# Side-chain changes in a minibinder against a DUF6970 domain-containing protein

The target was a DUF6970 domain-containing protein from Bacteroidota.

Target sequence: MRALVLLFLTSTLALTAASCEKIEVAGGTPKCIEKEIREFNQTSSCDDASVSEYWFQNKTVFTFEPGTCGADMATPVYDAKCNRLGSLGGIQGNTKINGEDFSNAEFVRVVWEK

Starting binder sequence: WIIQQLIRELIQLREQIMQIRMQLAQIKAAAKSGGSSSQERRERRQRKQELQHQLQQLKFRYRFVLRQLRQALQ

Backbone model:
């Protein structure tokens, strides 16, 4: 009985490892953003979290969108060198990054979705 | 009254989000079947990007409305 349970548990672990927990990040995404996405995939609580690319203030930026499972969740914004520029939403409902309303940003694409 | 309006808006946003996710899944399935021309691939990419943009706007609105609902319940 115990031996069968142990074999079953090890088989389950092997199946999850063999299923490959790889993430699919759009080509051309900076390597440091890809690393942040791997951590965001691990730490985010919503099953509809995503990362999007925008053109904002004459540069490429990335929004780490937490999903729709919580009311006051913030959306961190990073540049292509992984400097944190600020966050959107949260308890205060912030709409500005570097003094400019993010509604002015031009959407480019989603680079990752959970 | 206000709470009921916010709940109705959340339900509508959820339905719109689900519709867009279904369309994105259809585009993903079509891309895997292969046999597409370069024009067809370009049109699918453009449609995908448009739907992804709409989806992100709807999710932003959803979080905004959800925050308003939490504040109204305090």
């Amino acid at each position: 009985m115990r031996a069968l349970v142990l074999l079953f548990l090890t088989s389950t672990l092997a199946l999850t490892a063999a299923s490959c927990e790889k993430i699919e990040v759009a080509g051309g995404t900076p390597k440091c953003i890809e690393k942040e996405i791997r951590e965001f995939n691990q730490t985010s609580s919503c099953d509809d979290a995503s990362v999007s690319e925008y053109w904002f203030q004459n540069k490429t930026v990335f929004t780490f969108e937490p999903g729709t499972c919580g009311a006051d969740m913030a959306t961190p914004v990073y540049d292509a060198k992984c400097n944190r520029l600020g966050s959107l939403g949260g308890i205060q409902g912030n709409t500005k990054i570097n003094g400019e309303d993010f509604s002015n940003a031009e959407f480019v694409r989603v680079v990752w979705e959970k | 009254w206000i709470i009921q309006q916010l709940i109705r808006e959340l339900i509508q946003l959820r339905e719109q989000i689900m519709q867009i996710r279904m369309q994105l899944a259809q585009i993903k399935a079509a891309a895997k079947s292969g046999g597409s021309s370069s024009q067809e691939r370009r049109e699918r990419r453009q449609r995908k990007q448009e739907l992804q943009h709409q989806l992100q706007q709807l999710k932003f609105r959803y979080r905004f409305v959800l925050r308003q609902l939490r504040q109204a319940l305090q």

Nothing was measured: every structure and every effect on binding is a model's prediction.

## R14Y, K59A, R63E and R67F

Under R14Y, K59A, R63E and R67F, predicted affinity fell far below that of the template, the best design so far and here the starting binder. The mutant could not be placed reliably on the target. On the binder's second helix, Lys59 and Arg63 had hydrogen-bonded to the backbone of target Asp48 and Gly67, respectively, while Arg67 lay against target Gly93. First-helix Arg14 only grazed the target. Losing these long, basic side chains probably removed several anchors together.

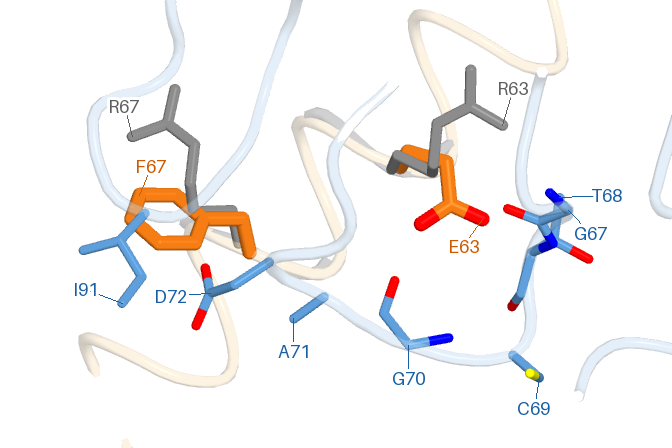
R63E and R67F overlaid on the template's pose near target Gly67, Asp72 and Ile91, with old side chains gray, new ones orange and target residues blue. In every panel, a dashed line is a polar contact in that particular model; the description keeps to bonds found in a majority of the models.

## H53K and L66M

According to the structural model, H53K and L66M left binding essentially unaffected, and the template was retained. Binder Lys53 rested against target Phe107, as histidine had. Binder Met66 kept leucine's contact with target Ala71 but lost Gly70, apparently at little cost.

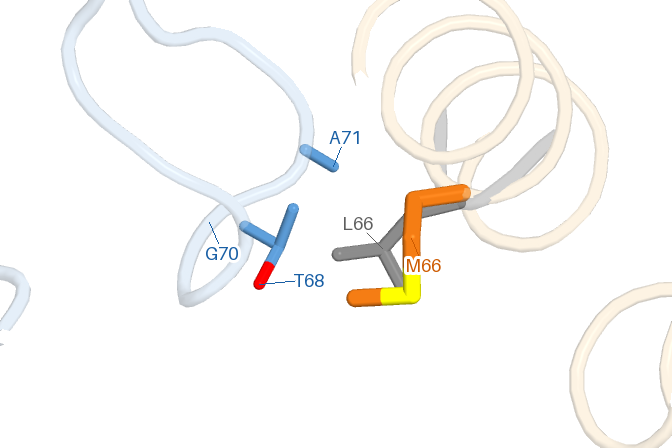
L66M beside target Thr68, Gly70 and Ala71.

## L66A and Q71R

The predicted outcome of L66A and Q71R for engagement of the target was an improvement, and this mutant became the template. Binder Ala66 still touched target Ala71, while Arg71 made no lasting contact where glutamine had brushed target Ile91. The gains lay elsewhere: binder Phe60 met target Glu65, and binder Arg67 hydrogen-bonded to the backbone of target Ile91 and Gln92. The helix may have settled differently, but neither change could be credited alone.

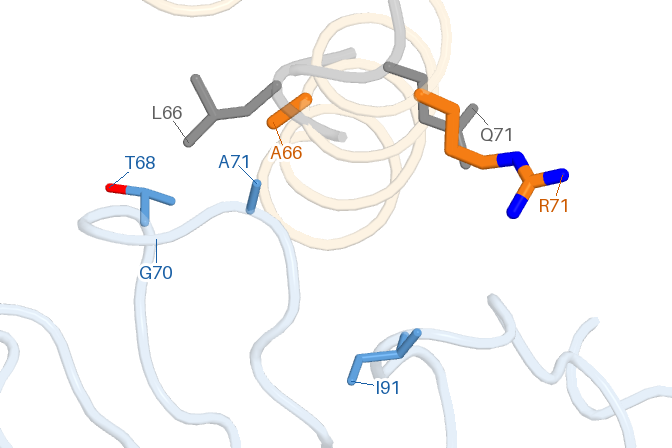
L66A and Q71R near target Gly70, Ala71 and Ile91.

## R63D and R70E

The computed effect of R63D and R70E on binding, judged against the template, was a large reduction, with no dependable complex. Binder Arg63 had lain against target Pro66 and bonded to the Gly67 backbone, and binder Arg70 had formed a salt bridge with target Asp72. Carboxylates can replace neither bond and were probably repelled by this acidic surface.

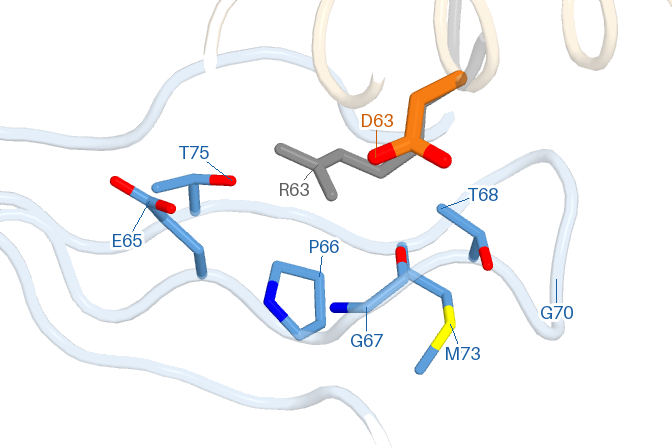
R63D overlaid on the template's pose near target Glu65, Pro66 and Gly67.

## H53D and K59I

With H53D and K59I, predicted affinity dropped steeply, and the binder's position became uncertain. Binder Lys59 had engaged target Asp48 through both a salt bridge and a backbone hydrogen bond, neither possible for isoleucine's side chain. Aspartate at binder position 53 was also likely a poor partner for the ring of target Phe107.

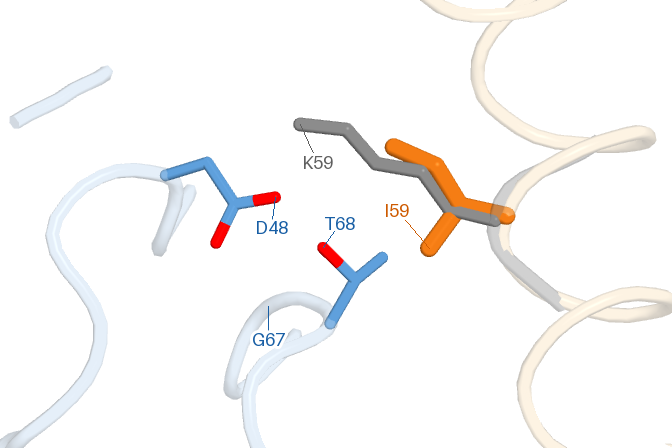
K59I overlaid on the template's pose near target Asp48, Gly67 and Thr68.

## A66S and R67H

In the structural model, A66S and R67H greatly decreased binding and left no trustworthy arrangement. Binder Arg67 had donated hydrogen bonds to the target loop at Ile91 and Gln92, which the shorter histidine might not reach. Serine also put a polar group where binder Ala66 had touched target Ala71.

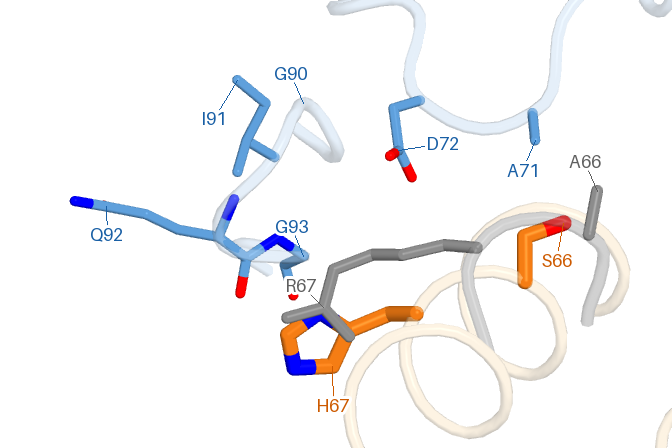
R67H and A66S near target Ala71, Ile91, Gln92 and Gly93.

## H53R and R67Q

The predicted outcome of H53R and R67Q was a severe loss of engagement, without a well-defined complex. Lysine had been tolerated at binder position 53 beside target Phe107, so positive charge there seemed an unlikely cause. Suspicion fell more on binder Gln67, which lacked arginine's reach and charge for the target's Ile91–Gly93 loop.

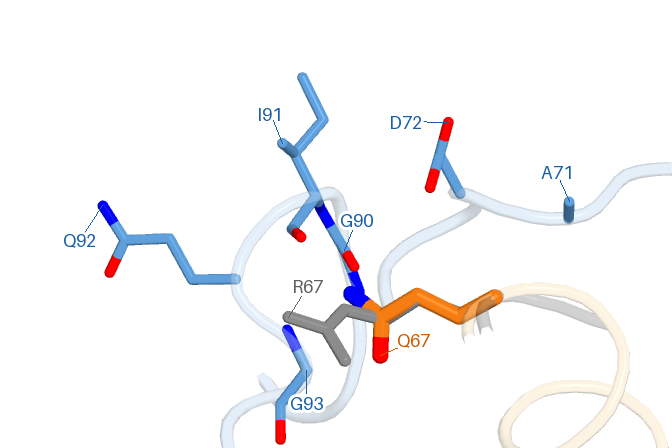
R67Q overlaid on the template's pose near target Ile91, Gln92 and Gly93.

## Q52I, H53F, R67K and R70Q

Against the template, Q52I, H53F, R67K and R70Q sharply reduced modelled binding, and docking was unreliable. Binder Gln52 and His53 had rested on target Val110 and Phe107, seemingly suitable partners for hydrophobic replacements. However, binder Gln70 could not form a salt bridge with target Asp72, and Lys67 lacked arginine's broad hydrogen-bonding head. Either loss might have outweighed any gain.

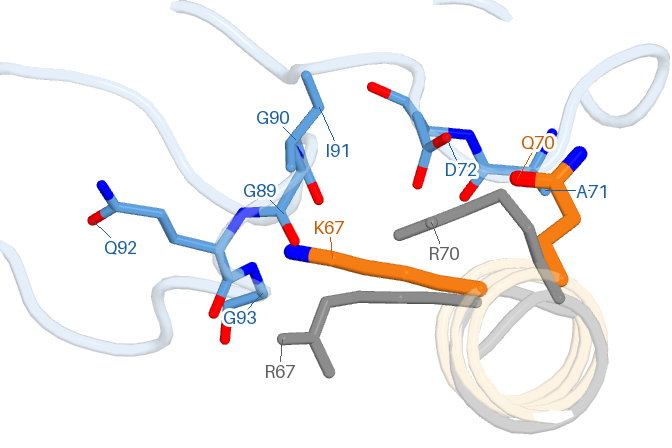
R67K and R70Q overlaid on the template's pose near target Asp72, Ile91 and Gln92.

## W1G, S33A, Q56L and F60W

Under W1G, S33A, Q56L and F60W, predicted affinity rose greatly, and this mutant became the template. Binder positions 1 and 33 had no persistent target contact before or after. Leu56 exchanged glutamine's contact with target Val110 for Glu65 and Phe107. Where binder Phe60 had touched only target Glu65, Trp60 also covered Thr75 and Leu88 and hydrogen-bonded to Glu65.

Tryptophan offers a broad nonpolar face together with an NH donor, which plausibly suited this mixed surface on the target's strands, although its share could not be separated from leucine's. Binder Arg63 also gained a salt bridge to target Glu65. Binder Arg71 bonded to the target's Ile91 backbone, while Arg67 lost its bonds to that loop.

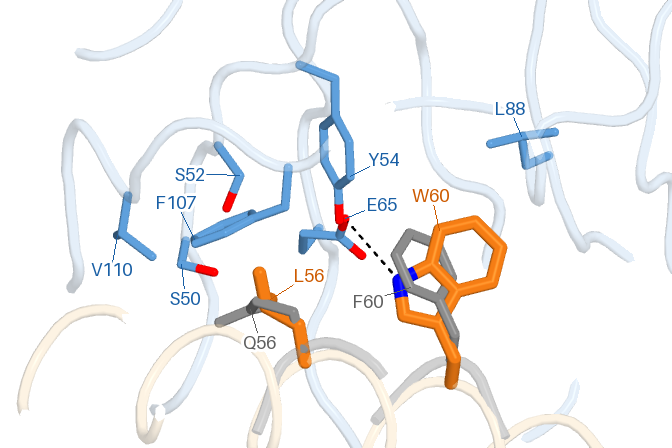
Q56L and F60W near target Glu65, Leu88, Phe107 and Val110.

## H53K, Y62F, A66M and R71Q

According to the model, H53K, Y62F, A66M and R71Q left binding much as it was, so the template stayed. Binder Lys53 and Phe62 preserved the contacts with target Phe107 and Thr68, and Met66 reached target Gly70 as well as Ala71. Binder Gln71 gave up the hydrogen bond to target Ile91, suggesting that this bond, like the Tyr62 hydroxyl, was dispensable.

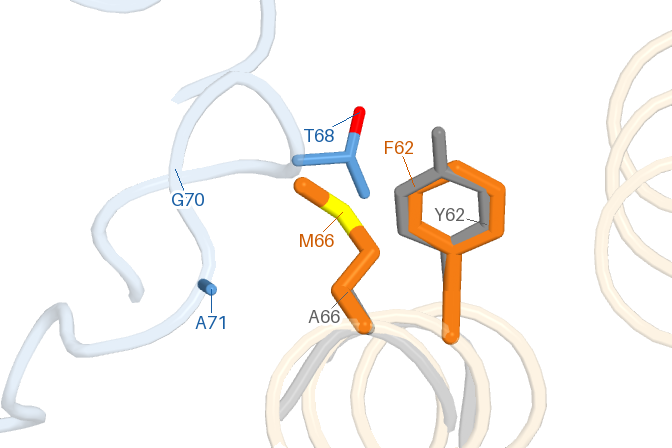
A66M and Y62F beside target Thr68, Gly70 and Ala71.

## R8M and R70K

The predicted outcome of R8M and R70K was no appreciable change in engagement, and neither was carried forward. Binder position 8, on the first helix, made no steady target contact with either side chain. Binder Lys70 kept the salt bridge to target Asp72, implying that positive charge mattered here more than arginine's shape.

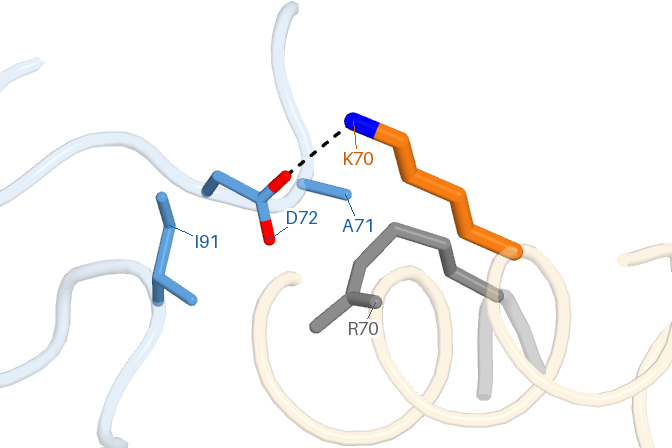
R70K near target Ala71, Asp72 and Ile91.

## Q49R, Q52N, K59Y and R63S

The computed effect of Q49R, Q52N, K59Y and R63S, relative to the template, was a large reduction in binding, with no credible placement. Binder Gln49 had only skimmed the target, and Gln52 had touched its Val110. The likelier damage came from replacing binder Lys59 and Arg63, whose charges had paired with target Asp48 and Glu65.

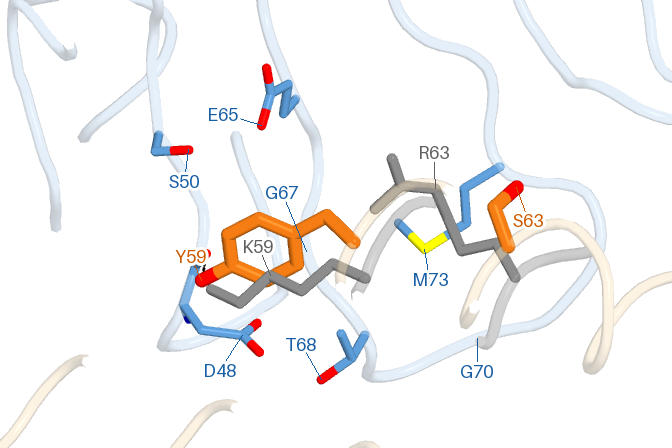
R63S and K59Y near target Asp48, Glu65, Gly67 and Thr68.

## K59Y and R71S

With K59Y and R71S, predicted affinity moved far downward, and the complex was poorly defined. Binder Arg71's bond to target Ile91 had already been lost in another mutant without evident penalty. That pointed toward binder position 59, where a bulky, neutral tyrosine could not reproduce lysine's salt bridge to target Asp48.

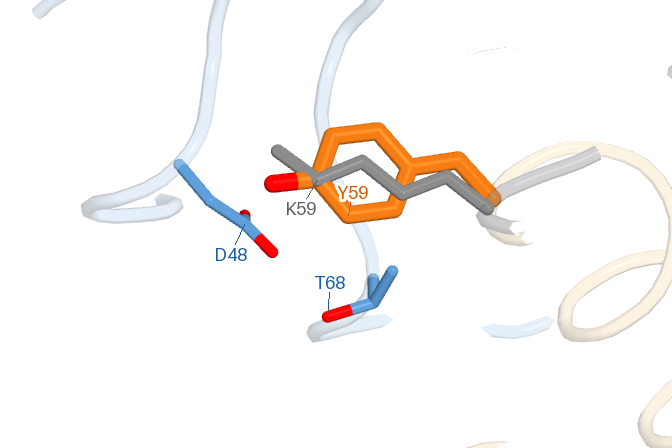
K59Y beside target Asp48 and Thr68.

## R21H, K59I, Y62F and R71V

In the model, R21H, K59I, Y62F and R71V greatly decreased binding, though the mutant still docked. Binder Ile59 touched target Glu65, Gly67 and Thr68 but lost Asp48, which binder His21 only grazed, as arginine had. Binder Phe62 stayed on target Thr68, and Val71 lost the Ile91 bond.

Elsewhere, binder Arg63 gained a hydrogen bond to target Thr75, but Trp60 no longer nestled against target Glu65, nor Ala66 against target Ala71. Nonpolar contact at position 59 appeared to be a poor substitute for charge pairing.

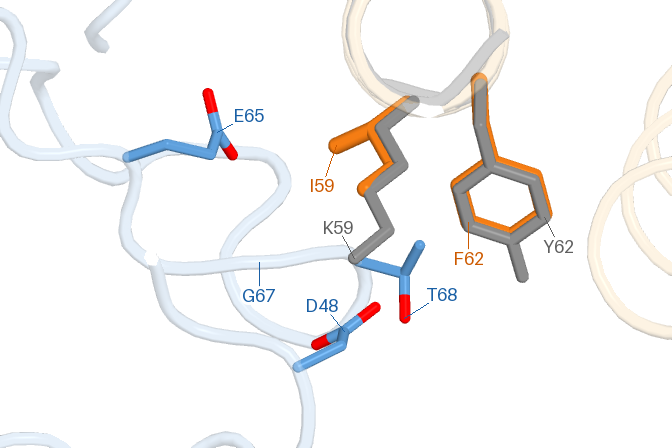
K59I and Y62F near target Asp48, Glu65, Gly67 and Thr68.

## H53M and K59D

For H53M and K59D, the predicted outcome was a heavy loss of engagement, leaving the binder's placement unresolved. Methionine could in principle have covered target Phe107, as binder His53 did. Binder Asp59, however, would have faced target Asp48 with a like charge, probably turning attraction into repulsion.

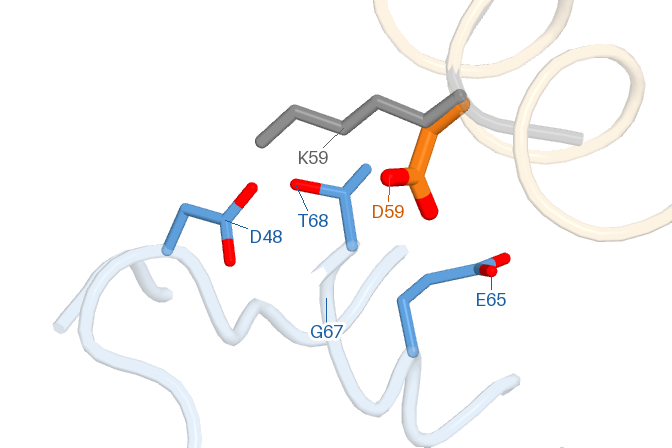
K59D overlaid on the template's pose near target Asp48, Glu65 and Thr68.

## R14S, Y62Q, A66Y and R67H

Judged against the template, R14S, Y62Q, A66Y and R67H reduced computed binding severely and gave no convincing complex. Binder Arg14 had been marginal, but Y62Q removed the ring resting on target Thr68, and binder Tyr66 may have crowded target Ala71. Binder Arg67 had touched only Gly93 in this template, so its contacts offered little explanation for why every mutant replacing it fared badly.

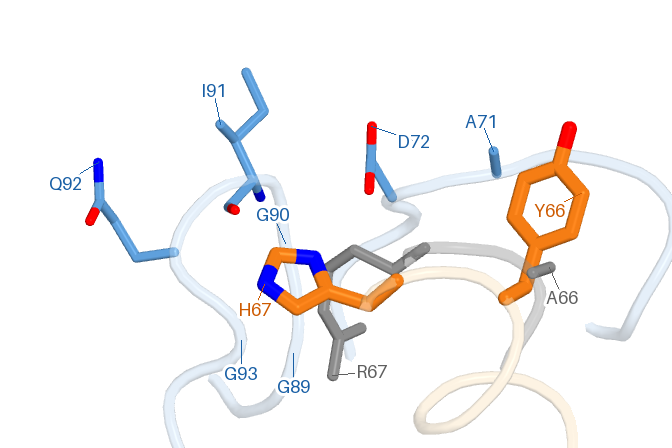
R67H and A66Y near target Ala71, Asp72, Gln92 and Gly93.

## Q49R, Y62F, A66L and R71Q

Under Q49R, Y62F, A66L and R71Q, predicted affinity hardly moved, and the template was kept. Binder Arg49 settled against target Phe107, which glutamine had merely brushed, and Phe62 held target Thr68. Binder Leu66 touched target Gly70 and Ala71, while Gln71 lost the Ile91 bond. Positions 66 and 71 had returned to their starting residues, suggesting that the earlier changes there were not essential in this background.

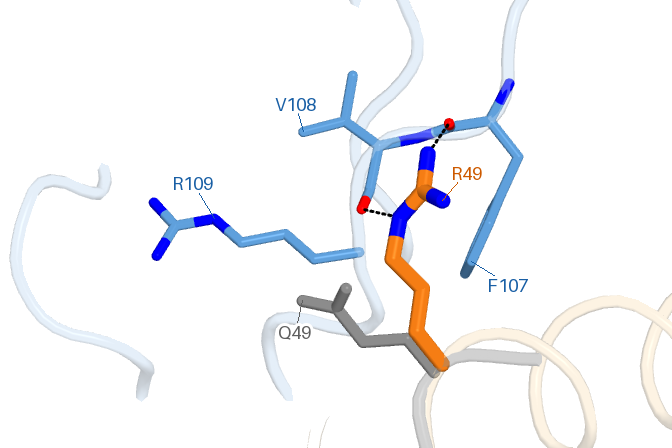
Q49R beside target Phe107, Val108 and Arg109.

## Q49H, Q52M, K59Y and R63K

According to the structural model, Q49H, Q52M, K59Y and R63K weakened binding greatly, and no reliable complex emerged. Binder positions 49 and 52 had lain at the interface's edge, near target Phe107 and Val110. Binder Lys63 kept its charge but might not have spanned target Glu65 and Gly67 as arginine did. K59Y again removed the pairing with target Asp48, which could have been enough to explain the result.

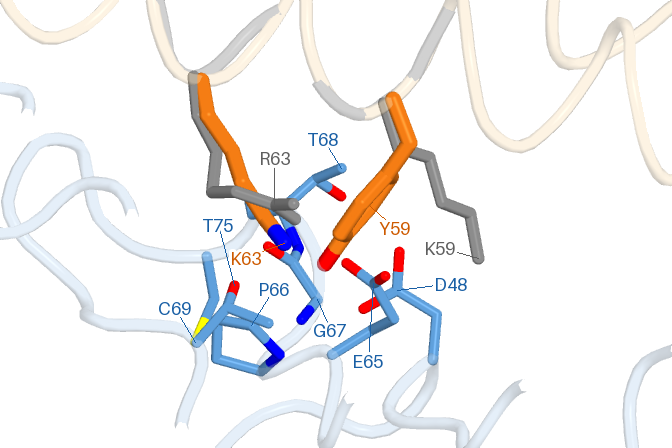
R63K and K59Y overlaid on the template's pose near target Asp48, Glu65 and Gly67.

## The final design and the target's preferences

The best design carried L66A and Q71R together with W1G, S33A, Q56L and F60W. Its interface was modelled with confidence, and its predicted binding far exceeded that of the starting binder.

Final binder sequence: GIIQQLIRELIQLREQIMQIRMQLAQIKAAAKAGGSSSQERRERRQRKQELQHQLLQLKWRYRFVARQLRRALQ

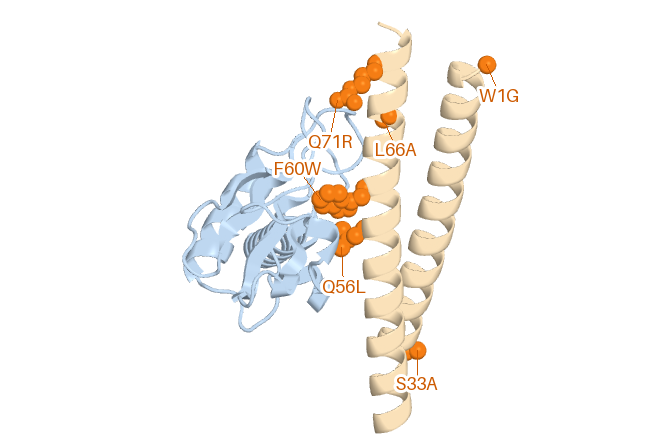
The whole final complex, with the target pale blue, the binder pale orange and side chains that differ from the start shown as orange spheres.

The predictions favored a second helix that matched the target's acidic residues with basic ones: binder Lys59 for target Asp48, Arg63 for Glu65 and the Gly67 backbone, and arginine or lysine at 70 for Asp72. They also favored keeping binder Arg67 beside the target's Gly93 loop. The largest gain came with binder Leu56 and Trp60, which laid nonpolar surface over target Phe107 and Leu88 while supplying a hydrogen bond to Glu65.

Other binder positions were more permissive. Histidine or lysine served at 53, tyrosine or phenylalanine at 62, alanine, leucine or methionine at 66, and arginine or glutamine at 71. Although changes were never tried singly, the predictions argued against replacing binder Lys59, Arg63 or Arg67, removing the positive charge at 70, or presenting acidic side chains to this face of the target.